The target was the DNA mimic protein DMP19 C-terminal domain-containing protein from Flavobacteriia.

Target sequence: MKNTAQILQLTDEIEIIEAIGSHVWNKKQESDNLTEAETTFVLIDIFEGAMNEGGFYYFFNGETGSFAREILEAYKNIEAPKTANIIAKAIGLFGINNYFDETGKRQNAINKLDEKALSGWEDLDELFFNDEQEEDIVALIVAYIKKNQTQFDY

Starting minibinder sequence: SAVEIVIEFFEYQMERLPAEELILVLVWRFKRLKKELKGAGISKEEQKAAREEMKEIMRIARKLMEEALQ

The predicted pose of the binder on its target:
Amino acid sequence: MKNTAQILQLTDEIEIIEAIGSHVWNKKQESDNLTEAETTFVLIDIFEGAMNEGGFYYFFNGETGSFAREILEAYKNIEAPKTANIIAKAIGLFGINNYFDETGKRQNAINKLDEKALSGWEDLDELFFNDEQEEDIVALIVAYIKKNQTQFDY
Amino acid sequence: SAVEIVIEFFEYQMERLPAEELILVLVWRFKRLKKELKGAGISKEEQKAAREEMKEIMRIARKLMEEALQ
């Protein structure tokens, strides 16, 4: 296993993310005691996985939706405000005071939403995956890791 | 085609990675692959088809990971 200094010498940004991700997920499994920067990384990794598996509907309908506020803040932490705004708009489609952190309540709220809200999530999925409006999340995460290198101590 | 590229990419990763690491690797490598396909001038219809195939692959990879951890 490469240490943090060795990882950051890699030229491929994806390899940096994967190596850091392996360390962070192992640490989370062993102790669940992550730094603030490691938590930001994990939250973004969880969200990206959910979006790739089934978009905003899948994200909100699963346990992952319990972290929506924290995930929105995590994208701000890596300086991705356009992506954070897409997430905020998706949360807003629930309507005022209708977003629940508890998964069961949130699933019930989803079941009562009309087709306009569900279609809105499909539109926001497309916006999230559109390279023209998409921030370079890979580059931003690598920059965030380098800026917070002491919090990724392996 | 774009779908064939996605499938070949997944098969390559499956041959080289344990199931429990597939999700992490696929999440980030799919992001790069989507950017490469768009840069290659693939139609929006083909990009959407590739993204749907990626979603199916993510479901498969999650199932494989869950089976490996049992």
């Amino acid at each position: 296993m490469k240490n943090t200094a060795q990882i950051l010498q890699l030229t491929d940004e994806i390899e940096i993310i994967e190596a850091i991700g392996s360390h962070v997920w192992n640490k989370k499994q062993e102790s669940d005691n992550l730094t603030e920067a490691e938590t930001t990384f994990v939250l973004i990794d969880i969200f990206e996985g959910a979006m790739n598996e089934g978009g905003f509907y899948y994200f909100f309908n699963g346990e992952t939706g319990s972290f929506a506020r924290e995930i929105l803040e995590a994208y701000k932490n890596i300086e991705a405000p356009k992506t954070a705004n897409i997430i905020a708009k998706a949360i807003g489609l629930f309507g005022i005071n209708n977003y629940f952190d508890e998964t069961g309540k949130r699933q019930n709220a989803i079941n009562k939403l009309d087709e306009k809200a569900l279609s809105g999530w499909e539109d926001l999925d497309e916006l999230f995956f559109n390279d023209e409006q998409e921030e370079d999340i890979v580059a931003l995460i690598v920059a965030y890791i380098k800026k917070n290198q002491t919090q990724f101590d392996y | 085609s774009a779908v064939e590229i996605v499938i070949e990419f997944f098969e390559y990763q499956m041959e080289r990675l344990p199931a429990e690491e597939l999700i992490l690797v696929l999440v980030w490598r799919f992001k790069r692959l989507k950017k490469e396909l768009k840069g290659a001038g693939i139609s929006k219809e083909e990009q959407k088809a590739a993204r749907e195939e990626m979603k199916e692959i993510m479901r498969i990879a999650r199932k494989l990971m869950e089976e490996a951890l049992q």

All structures and effects on binding were predicted by computation, not measured.

The first step made the substitution W28G in the starting design, which served as the reference, and the calculation strongly disfavored it. Trp28, on the binder's second helix, had nestled against the target's Ile14, Ile17, Ile44, Glu48, Ile137, Val138 and Ile141 and hydrogen-bonded to its Asp45. With glycine there, the binder could not be placed reliably on the target. Removing the side chain presumably took away a hydrophobic anchor.

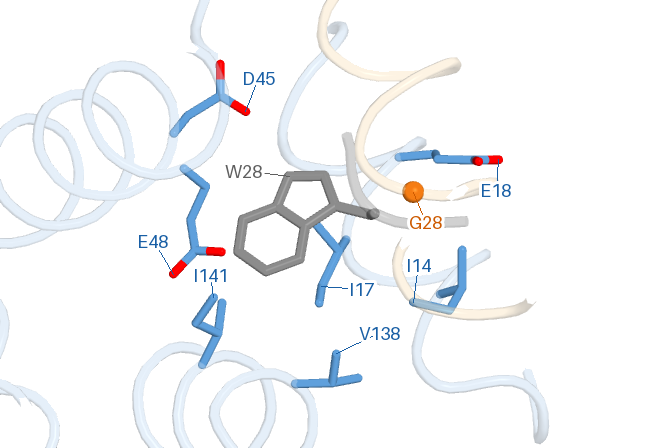
W28G, with the old side chain in gray, the new residue in orange, and target residues including Ile14, Ile17 and Asp45 in blue. In every panel, a dashed line is a polar contact in that particular model; the text follows the consensus of the predictions, so the two can differ.

Next came R29T, one position along, which fell far behind in the prediction. The binder's Arg29 had lain against the target's Ile14 and Glu18, forming a salt bridge with the latter, whereas threonine only grazed them. A short, branched side chain probably lacked the reach to cover this patch. New packing between binder Lys31 and target Glu48 did not compensate.

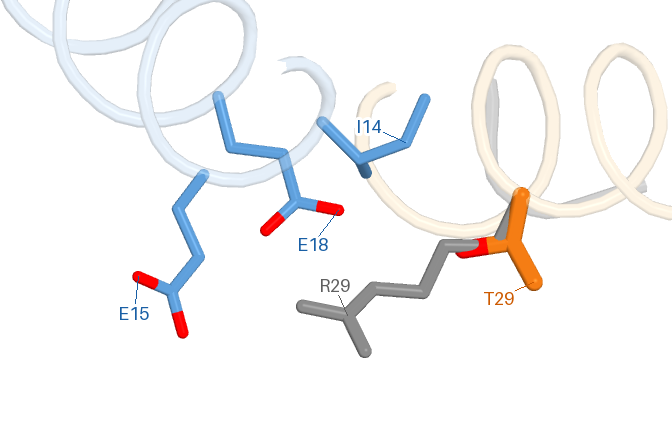
R29T beside the target's Ile14, Glu15 and Glu18.

K55V, on the binder's third helix, was expected to reduce affinity. Lys55 had rested on the target's Glu53, while valine made only glancing contact with that residue and neighboring Asn52. Packing was also lost between binder Arg29 and target Glu18, and between binder Arg59 and target Glu53. Valine may have been too short to lie along this polar surface.

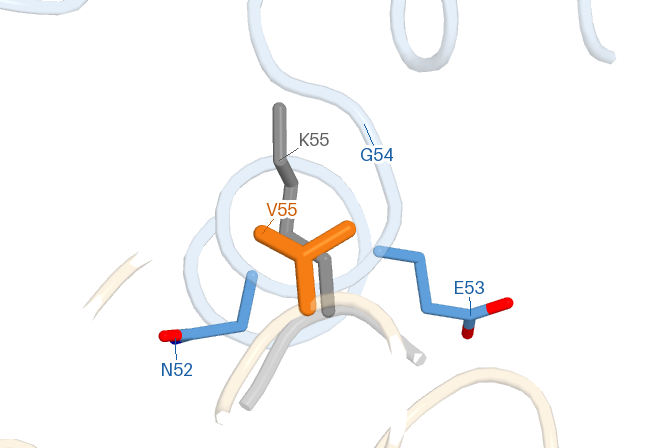
K55V with the target's Asn52, Glu53 and Gly54.

The pair L24F and R51K underperformed in silico. On the second helix, Leu24 had touched the target's Gly21, and the larger phenylalanine also reached its Glu18, Trp25, Phe41 and Asp45. On the third, Arg51 had formed a salt bridge with target Glu126 and leaned on Phe129; lysine traded both for a bridge to target Asp131. Binder Trp28 also lost contact with target Ile44. Either substitution could have been responsible, but broader contact at position 24 did not guarantee a better design.

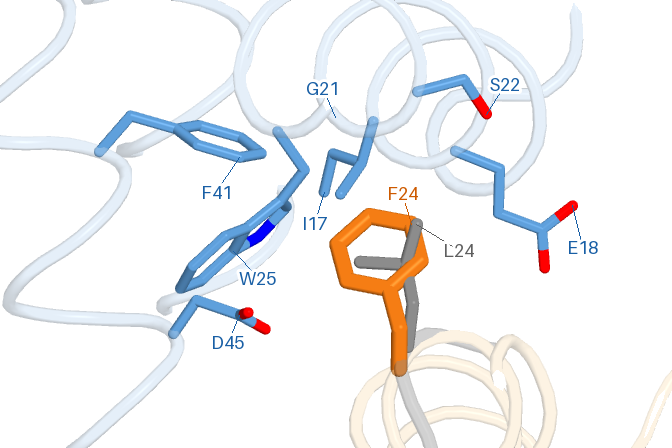
L24F among the target's Glu18, Gly21, Trp25, Phe41 and Asp45.

Combining L24A with K35R was expected to reduce affinity greatly. Alanine gave up leucine's contact with the target's Gly21 and found no stable replacement. Arginine at position 35, further along the second helix, kept lysine's salt bridge to target Asp136 and added packing there. Meanwhile, binder Val25 and Trp28 parted from target Glu18 and Ile44, respectively. Lost bulk at position 24 seemed the likelier cause, although the step did not isolate it.

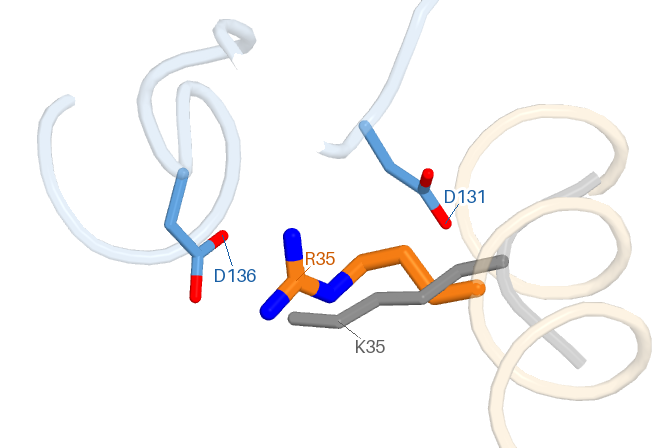
K35R near the target's Asp131 and Asp136.

W28R came out far behind the reference in the prediction. No dependable binding arrangement emerged, so arginine's contacts could not be assigned. Arginine is large and can donate hydrogen bonds, but its charged tip is costly to bury. It was probably a poor match for the target's isoleucines and valine that had surrounded the tryptophan ring.

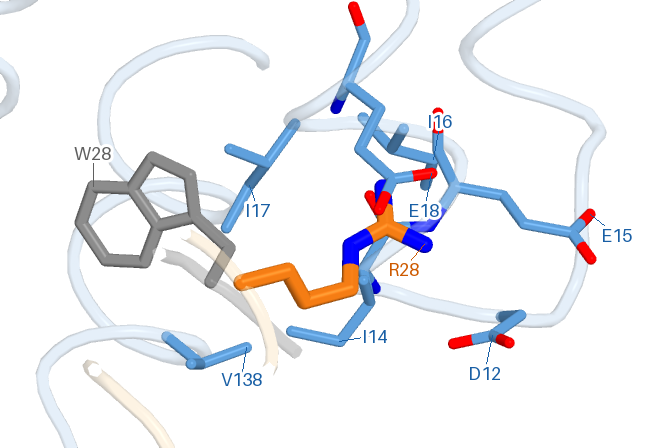
W28R laid onto the reference pose, with target residues including Ile14, Ile17, Glu18 and Val138.

K55E and L69E, both on the third helix, together left predicted affinity essentially unchanged, and the reference stayed as it was. Glu55 packed against the target's Asn52 as well as Glu53, while position 69 had no lasting target contact before or after. The tolerated charge reversal suggested that reach mattered more than charge at position 55. Binder Arg59 again lost its contact with target Glu53, which therefore looked dispensable.

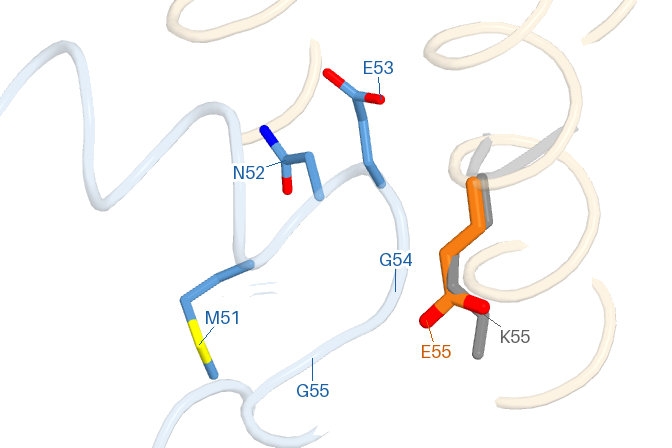
K55E alongside the target's Asn52, Glu53 and Gly54.

The calculation disfavored V27Q combined with K55Q. Val27, on the second helix, had touched the target's Glu48. Glutamine kept that contact and added hydrogen bonds to the target's Asp45 side chain and to the backbone of its Asp45 and Gly49. Gln55 lay against target Asn52 and Glu53, while binder Trp28 lost touch with target Ile44. The new bonds may not have repaid the cost of stripping water from polar groups, but neither substitution was tested alone.

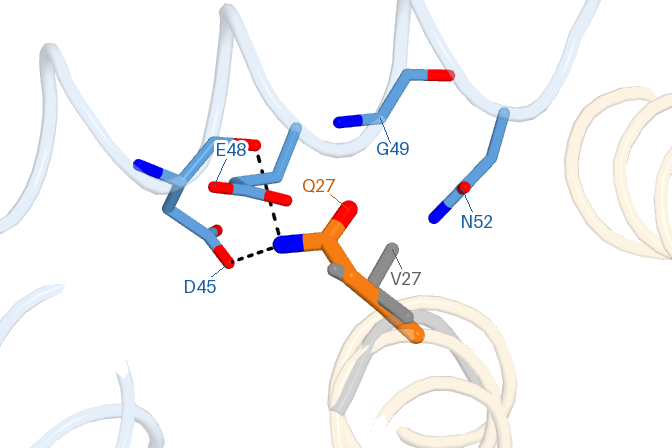
V27Q with the target's Asp45, Glu48, Gly49 and Asn52.

W28H underperformed by a wide margin in silico. As with glycine and arginine, the modelled complex was too uncertain to interpret. Histidine offers an aromatic ring and a hydrogen-bond donor, but it is smaller and more polar than tryptophan. Together, these variants suggested that the target's hydrophobic patch needed the broad nonpolar face of the indole.

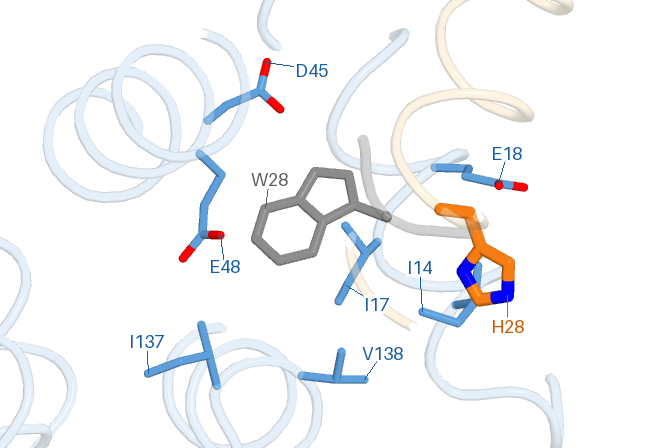
W28H laid onto the reference pose, with target residues including Ile14, Ile17, Asp45 and Ile137.

A step pairing L24E with R32K was heavily disfavored by the calculation. Lys32, on the second helix, preserved arginine's salt bridge to the target's Asp12 and its contact with Ile14. Glu24, however, exchanged leucine's packing on target Gly21 for a negative charge near target Asp45. Binder Trp28 lost the target's Ile44 and Val138, and binder Val25 lost its contact with Glu18. Repulsion and looser packing around position 24 offered a plausible explanation, without ruling out a cost from R32K.

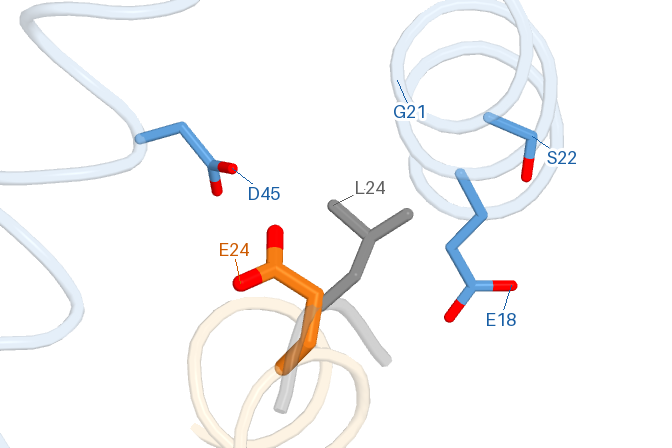
L24E near the target's Glu18, Gly21, Ser22 and Asp45.

V27T came out ahead in the prediction and was carried forward in a new reference. Threonine retained valine's contact with the target's Glu48 and added one with Gly49, while its backbone hydrogen-bonded to the target's Asn52. Threonine has nearly the shape of valine, with a hydroxyl replacing a methyl group. It may have let the helix settle against this polar stretch without demanding extra room.

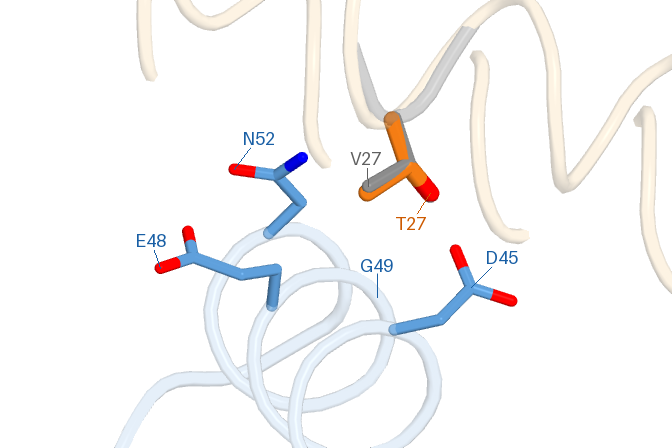
V27T with the target's Asp45, Glu48, Gly49 and Asn52.

K44R, on the third helix, ran level with the new reference in silico and was not kept. Neither lysine nor arginine engaged the target consistently from this position, so exchanging one positive side chain for another presumably had little to act on.

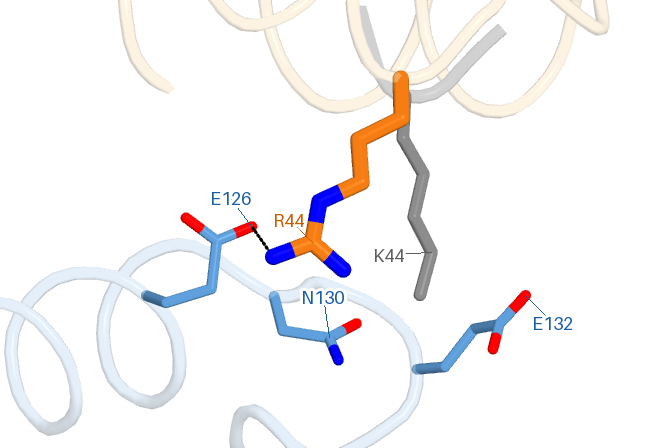
K44R and the target's Glu126, Asn130 and Glu132.

The neighboring third-helix substitutions M58K and R59E were expected to reduce affinity sharply. Met58 had covered the target's Gly49, Asn52 and Glu53. Lysine packed only against Glu53, although it formed a salt bridge there and a hydrogen bond to the Gly49 backbone. Glu59 placed a like charge beside the same target glutamate, where Arg59 had rested, and binder Arg62 lost its packing on it too. Repulsion, loss of methionine's nonpolar surface, or both could have outweighed the new bonds.

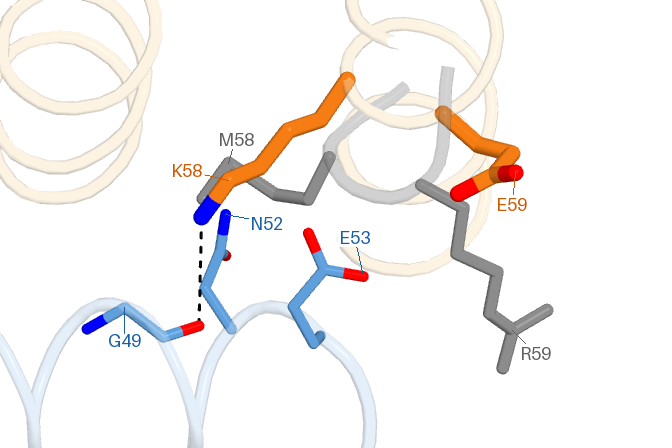
M58K and R59E beside the target's Gly49, Asn52 and Glu53.

With R29A and R32Y, the design came out behind in the prediction. Alanine surrendered Arg29's contacts with the target's Ile14 and Glu18. Tyr32 replaced the salt bridge to target Asp12 with a hydrogen bond and packed against the target's Asp12, Ile14 and Val138. Elsewhere, binder Glu21 came close to the like-charged target Glu18, and binder Lys34 lost its hydrogen bond to target Asn52. The added aromatic contact apparently did not offset these changes.

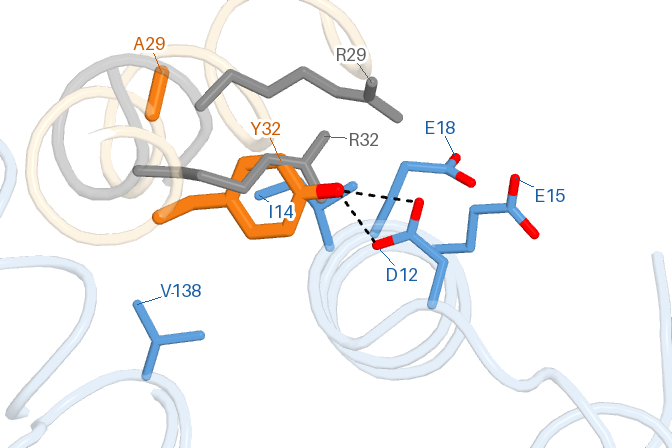
R32Y and R29A with the target's Asp12, Ile14, Glu18 and Val138.

R29E was neither favored nor disfavored by the calculation, so the reference retained arginine. Glutamate still lay against the target's Ile14 and Glu18, although the salt bridge had become a pairing of like charges. Set beside the threonine and alanine variants, this suggested that a side chain long enough to pack mattered more here than positive charge. The contacts did not reveal why the repulsion cost so little.

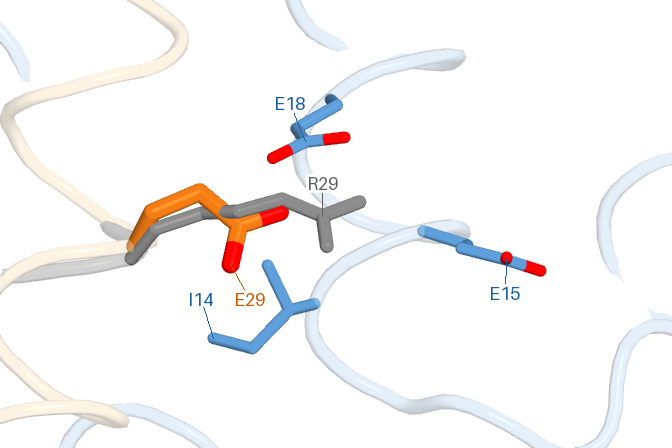
R29E beside the target's Ile14, Glu15 and Glu18.

I23Y and V25S, both on the second helix, together outperformed the reference in silico and were kept. Ile23 had made no sustained contact, but tyrosine reached the target's Gly49 and Glu53, packing against both and hydrogen-bonding to the Gly49 backbone and to Glu53. Ser25 preserved valine's contact with target Glu18 and added a hydrogen bond to it. Hydroxyl donors plausibly suited these acidic surroundings, though the gain could not be assigned to either substitution alone.

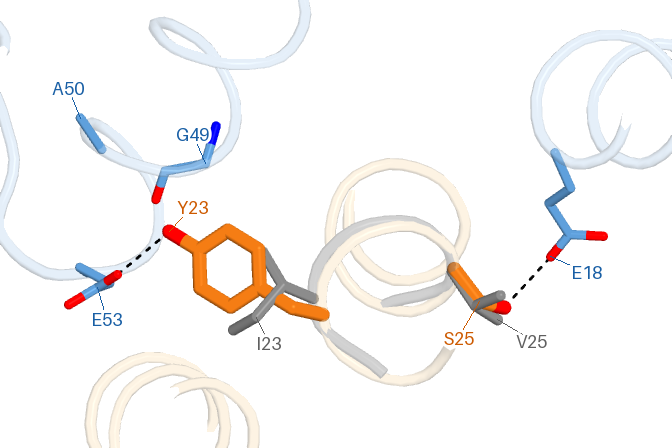
I23Y and V25S with the target's Glu18, Gly49, Ala50 and Glu53.

The best design overall carried I23Y, V25S and V27T. It came out far ahead of the starting design in the prediction, with a confidently modelled interface.

Final sequence: SAVEIVIEFFEYQMERLPAEELYLSLTWRFKRLKKELKGAGISKEEQKAAREEMKEIMRIARKLMEEALQ

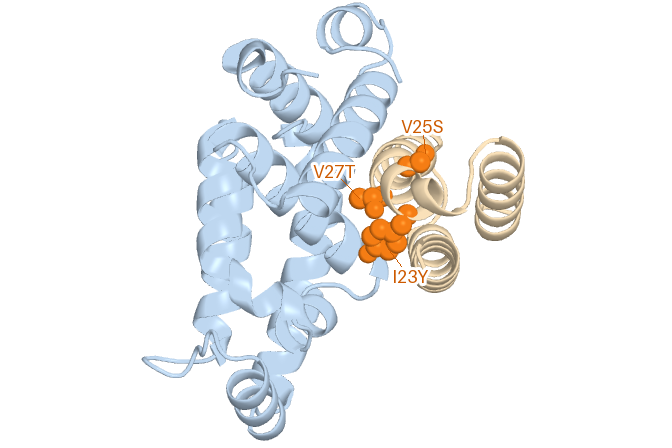
The whole final complex, with the target in pale blue, the binder in pale orange, and the side chains from I23Y, V25S and V27T as orange spheres.

Against this target, the predictions favored a hydrophobic anchor surrounded by polar partners for an acidic surface. The binder's second helix carried most of the interface, with Trp28 on the target's isoleucine-rich patch, and none of its replacements came close. Leucine remained the preferred residue at binder position 24, though its alternatives were tried only in pairs. Around this core, the calculation favored hydroxyl-bearing side chains: threonine at 27, and tyrosine at 23 together with serine at 25.

Binder positions 29 and 55 appeared to need length more than a particular charge. The favored design also kept Met58 against the target's Asn52 and Glu53, along with salt bridges from binder Lys31, Arg32, Arg51 and Arg62. The predictions argued against replacing Trp28 or shortening the side chains at 29 and 55 and, less directly, against shrinking Leu24 or placing acids at 24 and 59. Extra contacts alone were not enough: the favored substitutions added hydrogen bonds while leaving the packing around Trp28 intact.